# Tuning a minibinder against an aryl-sulfate sulfotransferase

A glycine, the one amino acid without a side chain, sat in a surface loop of the target, an aryl-sulfate sulfotransferase from Alphaproteobacteria.

Target sequence: METAALAPVLDRRPIKRSVTIAGHATSISLEPMFWQGLQALAQEQGRSLASLVAAIDRIRGDNGLPSAIRQVLYARASERSEKRFSALSPIEPGSPPDH

Starting minibinder, 82 residues: SLRDFLKGYNYQILPSLMYDKVEEKAAAEVNLPVKGEVFIKTVYFDEDKKKLSYKKASKYIEKAIDKAIELAKKKIEEEENQ

Here is the predicted structure of the unmutated complex.
Amino acid sequence: METAALAPVLDRRPIKRSVTIAGHATSISLEPMFWQGLQALAQEQGRSLASLVAAIDRIRGDNGLPSAIRQVLYARASERSEKRFSALSPIEPGSPPDH
Amino acid sequence: SLRDFLKGYNYQILPSLMYDKVEEKAAAEVNLPVKGEVFIKTVYFDEDKKKLSYKKASKYIEKAIDKAIELAKKKIEEEENQ
Repeated sequence: METAALAPVLDRRPIKRSVTIAGHATSISLEPMFWQGLQALAQEQGRSLASLVAAIDRIRGDNGLPSAIRQVLYARASERSEKRFSALSPIEPGSPPDH
Repeated sequence: SLRDFLKGYNYQILPSLMYDKVEEKAAAEVNLPVKGEVFIKTVYFDEDKKKLSYKKASKYIEKAIDKAIELAKKKIEEEENQ
């Protein structure tokens, strides 16, 4: 396997964004893929990016906020991959459509 | 005025509107890239989603813009004073 196959994943530097959390401005530096992942997760939950970041901030404990965000996004990606494999199993007989 | 602060910089004002299902409110969100950072502000509407008008939405967008500029001004001035 050529190392050049990894280059597209690593060709972006972190982007610094400032969001308000609990009334305080907080600067967060994340690579573009993690900003995109946060936006996607916020959209899936139907909430603002700031609201999602605030929720992660509340539960992060001793983790730094960028680290907590990356961990949440990694765990979500792993869960989604695992569910995708499970979805290849036979589907339970479904109820009729509600029409 | 707050816009006068921005005259010395390259910037963009990128507004959007959304409905936040967790807060159960409409929201205006502004992304303001300036000086190598993006300043983000979200302002929630007091009104029910069903009662929004274009005029009311515009007022919330302007409020979010002003707050984003205030955030950028505060942060940039703090850095220049260090």

All structures and binding effects here were computed, so experiments might show something different. Each mutant was made from the best binder so far, called the reference, and compared with it.

## 1. E37Y

E37Y rendered the binder less sticky toward the target in the prediction. It replaced an acid in the binder's third strand with an aromatic ring. Neither design could be placed reliably on the target, so contacts offered no explanation, and the starting design remained the reference.

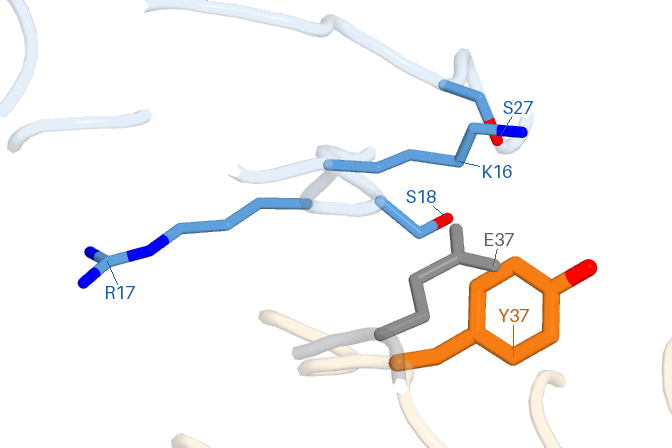
E37Y near target Lys16, Arg17 and Ser18, with the old side chain gray, the new one orange and target residues blue. Throughout, dashed lines are the polar contacts of just the one model drawn; the text follows the consensus of the predictions, so the two can differ.

## 2. K21N, K41E, K75R

For the mutant carrying K21N, K41E and K75R, predicted binding was far stronger than the reference's. A defined interface emerged. Binder Asn21, in a loop, lay against target Gly46 and made a backbone hydrogen bond with it, while binder Glu41, in the third strand, hydrogen-bonded to target Thr20. Arg75, in the binder's second helix, sat near the similarly charged target Lys16.

Shedding positive charge may have suited this basic site, although no substitution was tested alone. All three were carried forward.

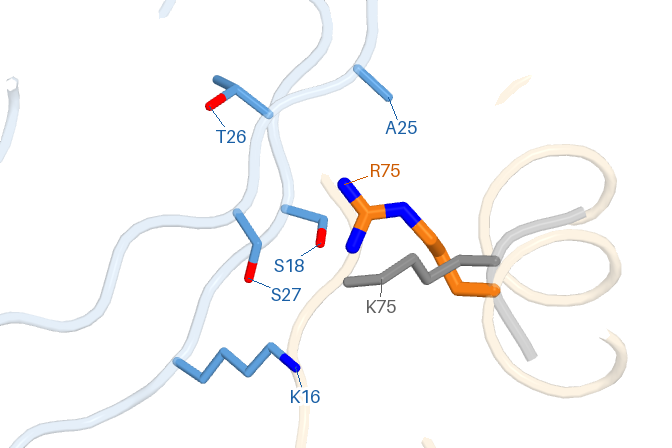
K75R near target Lys16, Ser18 and Ala25.

## 3. E37R, I40L, E41A

Introducing E37R, I40L and E41A brought a steep decline in predicted binding. In the reference, binder Glu37 formed a salt bridge with target Lys16, binder Ile40 rested against target Arg17 and Val19, and binder Glu41 bonded to target Thr20. The mutant had no dependable placement and was dropped. Charge reversal, altered branching or the missing carboxylate could each have contributed.

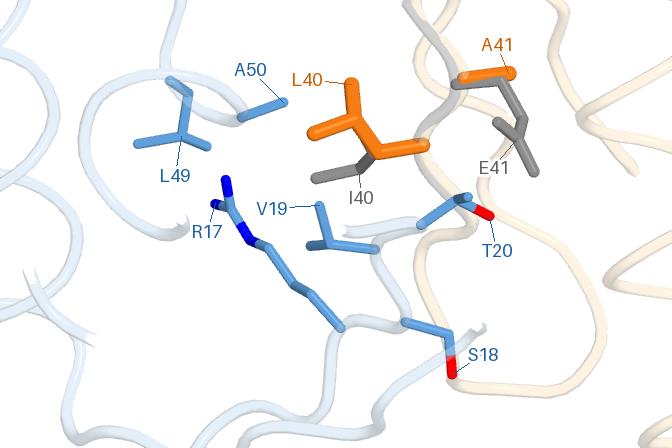
I40L and E41A overlaid on the earlier pose, near target Arg17, Val19 and Thr20.

## 4. M18P, E29W, I40S

Under M18P, E29W and I40S, predicted affinity fell sharply. Binder Met18 had leaned on target Ser48, and binder Glu29 had grazed target Leu49, but no clear binding mode survived. Proline may have distorted the binder's first strand, or serine may have been too small and polar to replace Ile40. The reference stood.

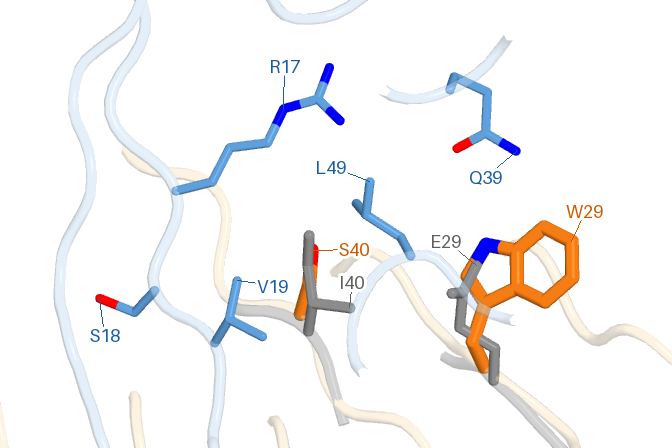
I40S and E29W overlaid on the earlier pose, near target Val19, Gln39 and Leu49.

## 5. Y19D, V38E, E41N

Y19D, V38E and E41N left the modelled binder far less sticky. Binder Val38 had paired its backbone with target Lys16 and Ser18, binder Tyr19 had brushed target Gly46, and binder Glu41 had engaged target Thr20. The mutant could not be positioned reliably and was discarded, so extra negative charge was no general recipe.

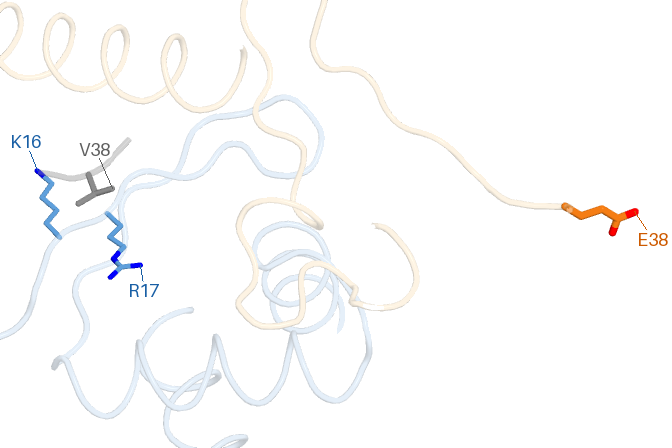
V38E overlaid on the earlier pose, near target Lys16 and Arg17.

## 6. D20E, V22E, E37K

The mutant with D20E, V22E and E37K was predicted to bind far more weakly than the reference. Binder Asp20 had hydrogen-bonded to target Ser48 and, like binder Val22, touched target Arg47. With no trustworthy complex left, the cause was uncertain, but binder Lys37 could have repelled target Lys16. None of the substitutions was kept.

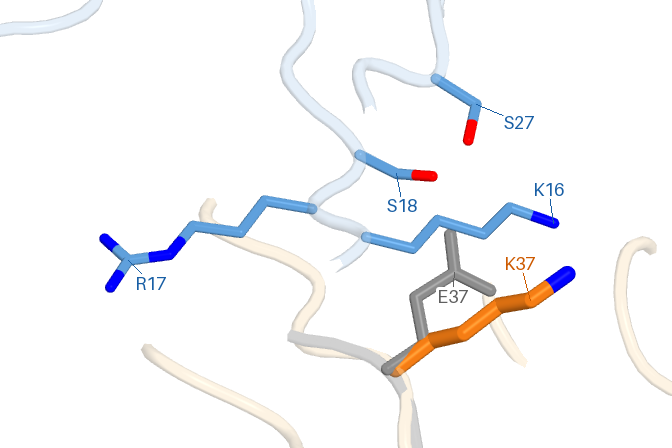
E37K overlaid on the earlier pose, near target Lys16 and Ser18.

## 7. N21S, E37T, V38R

Introducing N21S, E37T and V38R produced a large drop in computed binding. All three positions had touched the target, and the mutant found no convincing fit. Losing an acid and adding an arginine beside target Lys16 and Arg17 plausibly spoiled the charge match. The reference was retained.

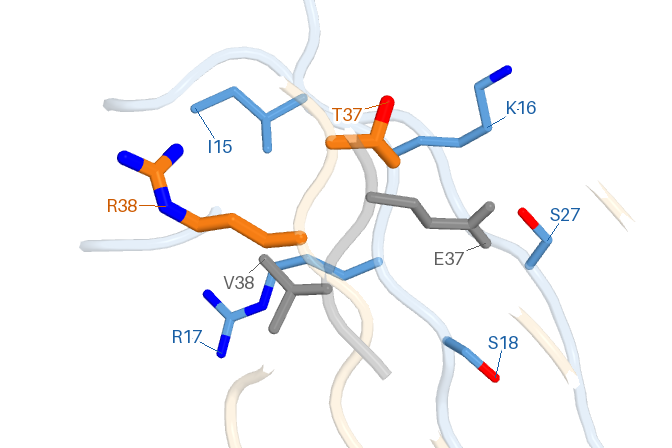
V38R and E37T near target Lys16, Arg17 and Ser18.

## 8. R75K

Under R75K, predicted affinity held about steady. Binder Arg75 had sat near target Lys16, whereas lysine skimmed target Ser18, Ala25 and Ser27. Binder Glu37 also lost its salt bridge. This reversion suggested that the second mutant's gain came from K21N, K41E or both. The reference kept Arg75.

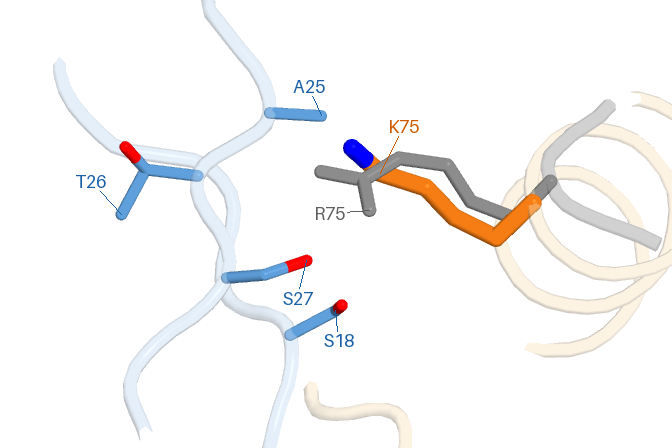
R75K near target Ser18, Ala25 and Ser27.

## 9. V38T

V38T made the binder stickier in the model. Like valine, binder Thr38 lay against target Arg17 and formed backbone hydrogen bonds with target Lys16 and Ser18. Elsewhere, binder Leu71 gained contact with target Ala25.

The unchanged local contacts did not explain the gain. Threonine retains valine's strand-friendly beta branching while adding a hydroxyl, which may have suited these polar surroundings. This mutant became the reference.

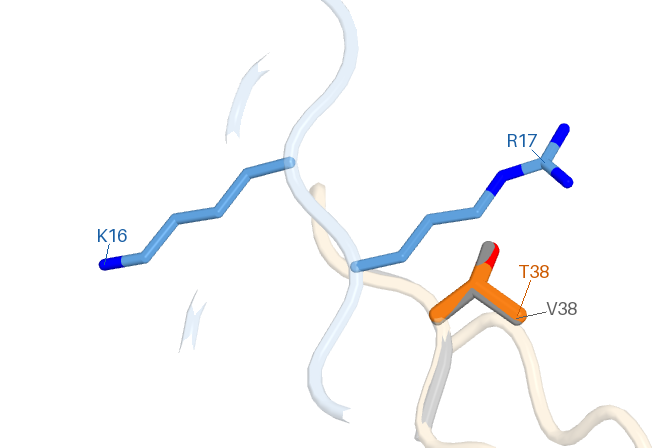
V38T near target Lys16 and Arg17.

## 10. V22A, N31F

With V22A and N31F, expected binding was stronger than the reference's. Binder Ala22 preserved valine's contact with target Arg47. In the binder's second strand, Asn31 had lacked a steady partner, but Phe31 settled against target Gln39 and Leu49.

New hydrogen bonds joined binder Asn21, Glu29 and Ile40 to the backbones of target Gln45, Leu49 and Thr20, respectively, while target Lys16 lost its salt bridge and backbone bond to the binder. Burying the new ring was a plausible benefit, but neither substitution was isolated. Both were carried forward.

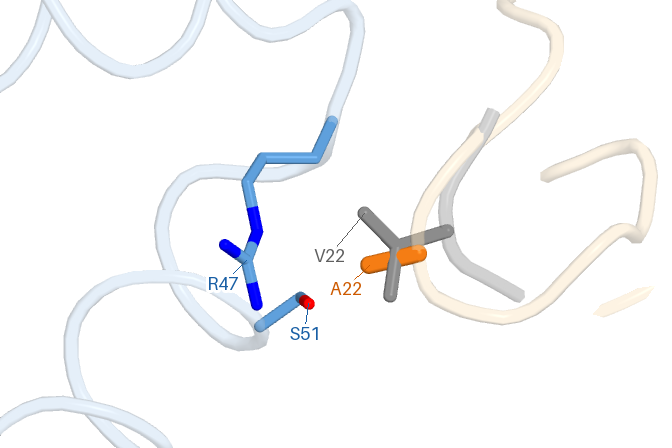
V22A near target Arg47 and Ser51.

## 11. N21Y, E41S

Introducing N21Y and E41S caused a severe decline in predicted binding. Binder Tyr21 still met target Gly46 but lacked asparagine's hydrogen bond to target Gln45. Binder Ser41 no longer held target Thr20, and binder Ile40 lost its backbone bond there too. Binder Thr38 regained its bond to target Lys16, apparently without compensating. The mutant was set aside.

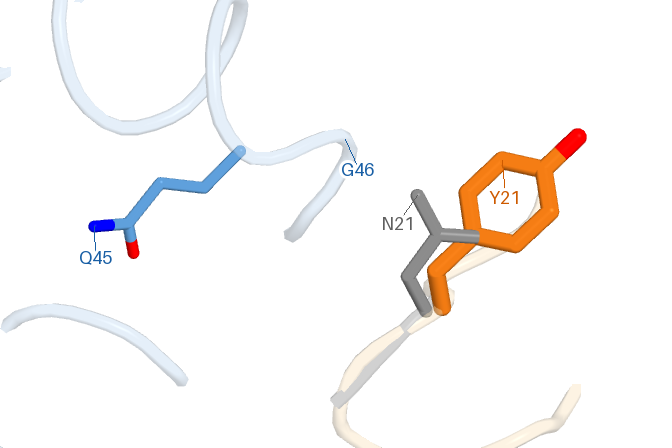
N21Y near target Gln45 and Gly46.

## 12. M18S, D20L, T38Q

Under M18S, D20L and T38Q, computed affinity plunged. No reliable complex remained, and the mutant was dropped. Binder Met18 and Asp20 had both engaged target Ser48, and leucine's side chain cannot hydrogen-bond as aspartate's does. Glutamine also removed the beta branching opposite target Arg17. Any of these changes could have mattered.

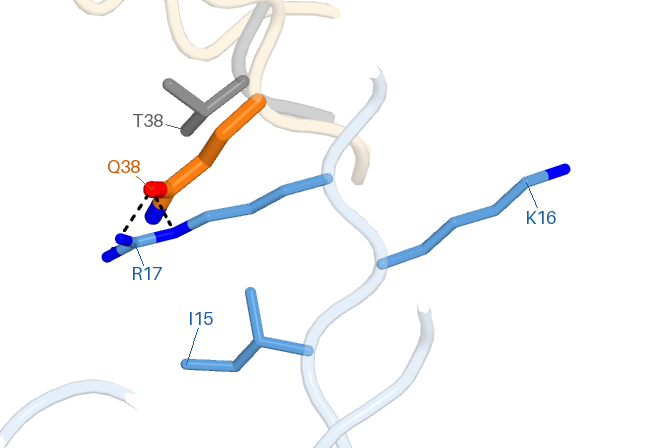
T38Q near target Ile15, Lys16 and Arg17.

## 13. N21A, E29D, R75V

N21A, E29D and R75V rendered the binder less sticky in the prediction. Binder Ala21 lost the hydrogen bond to target Gln45, the shorter Asp29 lost that to target Leu49, and Val75 lost that to target Ser18. The salt bridge and backbone bond to target Lys16 returned, but backbone pairing at target Thr20 disappeared. The losses seemingly outweighed the gains, and the reference stayed.

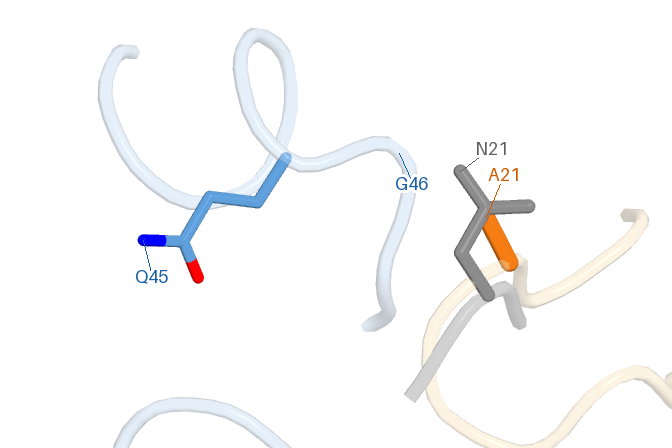
N21A near target Gln45 and Gly46.

## 14. K56R

The K56R mutant's predicted binding was on par with the reference's. Neither side chain in this binder loop touched the target consistently, which probably explained the indifference. The reference kept Lys56.

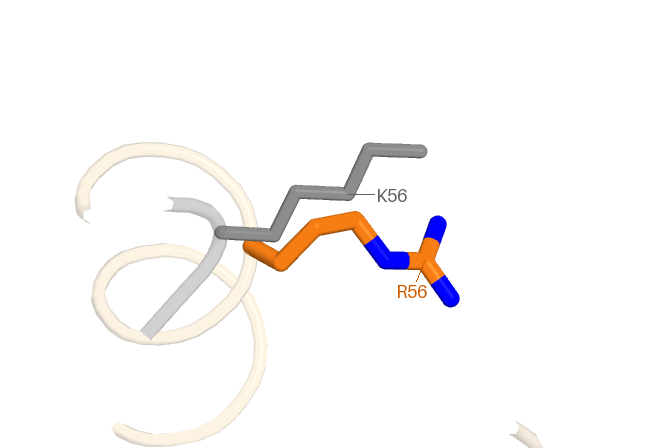
K56R, with no target residue near enough to draw.

## 15. N21D, I40P, R75Y

Introducing N21D, I40P and R75Y led to a large loss of modelled binding. Binder Asn21 and Arg75 had bonded to target Gln45 and Ser18, respectively, and binder Ile40 had paired its backbone with target Ser18 and Thr20. Proline lacks the amide hydrogen used in such pairing, making it a likely but unproven culprit. The mutant had no credible placement and was discarded.

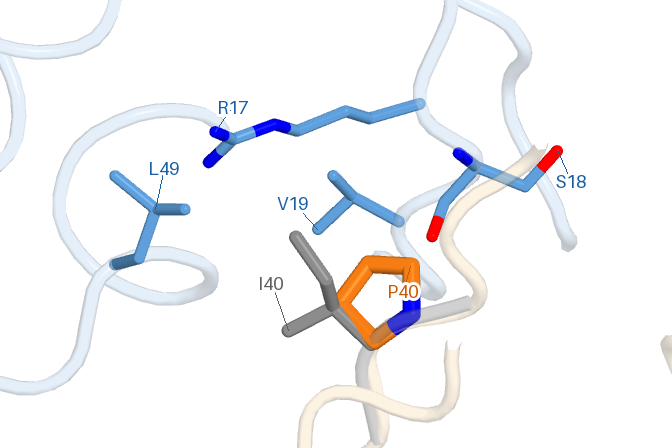
I40P overlaid on the earlier pose, near target Arg17, Ser18 and Val19.

## 16. E37Q

Under E37Q, expected affinity scarcely moved. Binder Glu37 had rested on target Lys16 and hydrogen-bonded to target Ser18, whereas glutamine only grazed them. Binder Arg75 shifted its hydrogen bond from target Ser18 to the backbone of target Ala25. The acid thus seemed dispensable in this background, and the reference was unchanged.

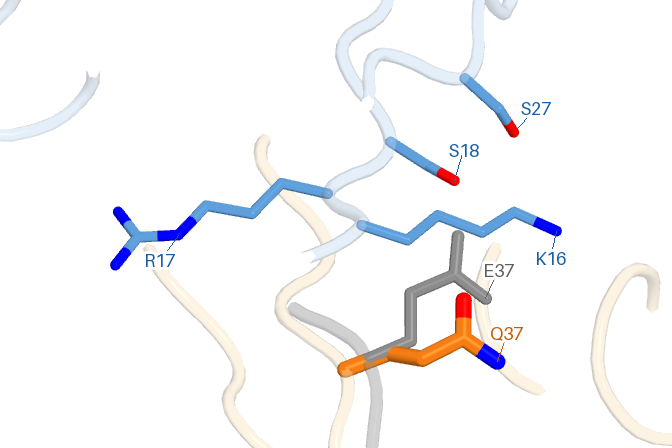
E37Q near target Lys16 and Ser18.

## The final design

The tenth mutant was the best overall, combining K21N, V22A, N31F, V38T, K41E and K75R. It was predicted to bind far better than the starting design, through a confidently modelled interface.

Final sequence: SLRDFLKGYNYQILPSLMYDNAEEKAAAEVFLPVKGETFIETVYFDEDKKKLSYKKASKYIEKAIDKAIELAKKRIEEEENQ

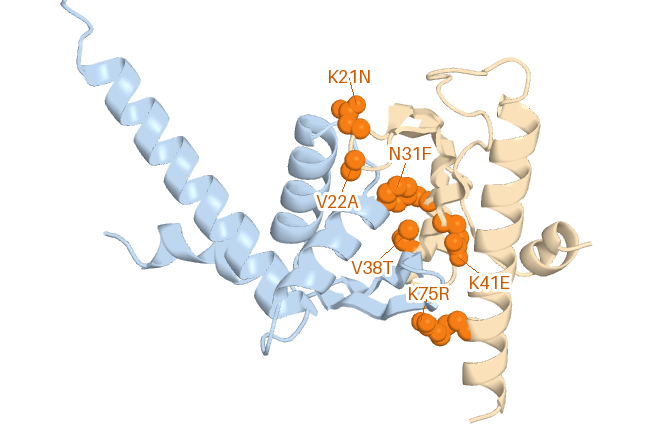
The final complex, with the target pale blue, the binder pale orange and side chains that differ from the start as orange spheres.

## What this target wanted

The predictions favored a binder strand paired with target residues 16 to 20. On that binder strand, threonine outperformed valine at 38, the only gain traced to a single substitution. Hydrophobic, beta-branched Ile40 and hydrogen-bonding Glu41 accompanied it.

Along target residues 45 to 49, the favored binder offered hydrogen bonds from Asp20, Asn21, Glu29 and Tyr44, with nonpolar contact from Met18, small Ala22 and aromatic Phe31. These preferences rested on modelled contacts and grouped substitutions, so they were less certain. Binder Phe39, Tyr44 and Leu71 touched the target but were never varied.

The predictions tolerated glutamine at binder position 37, and lysine or arginine at 56 and 75. They disfavored tyrosine at 37 in the starting design, along with combinations that put positive charge at 37 or 38, placed proline in contacting strands, or replaced the binder's Asp20, Asn21, Ile40 or Glu41.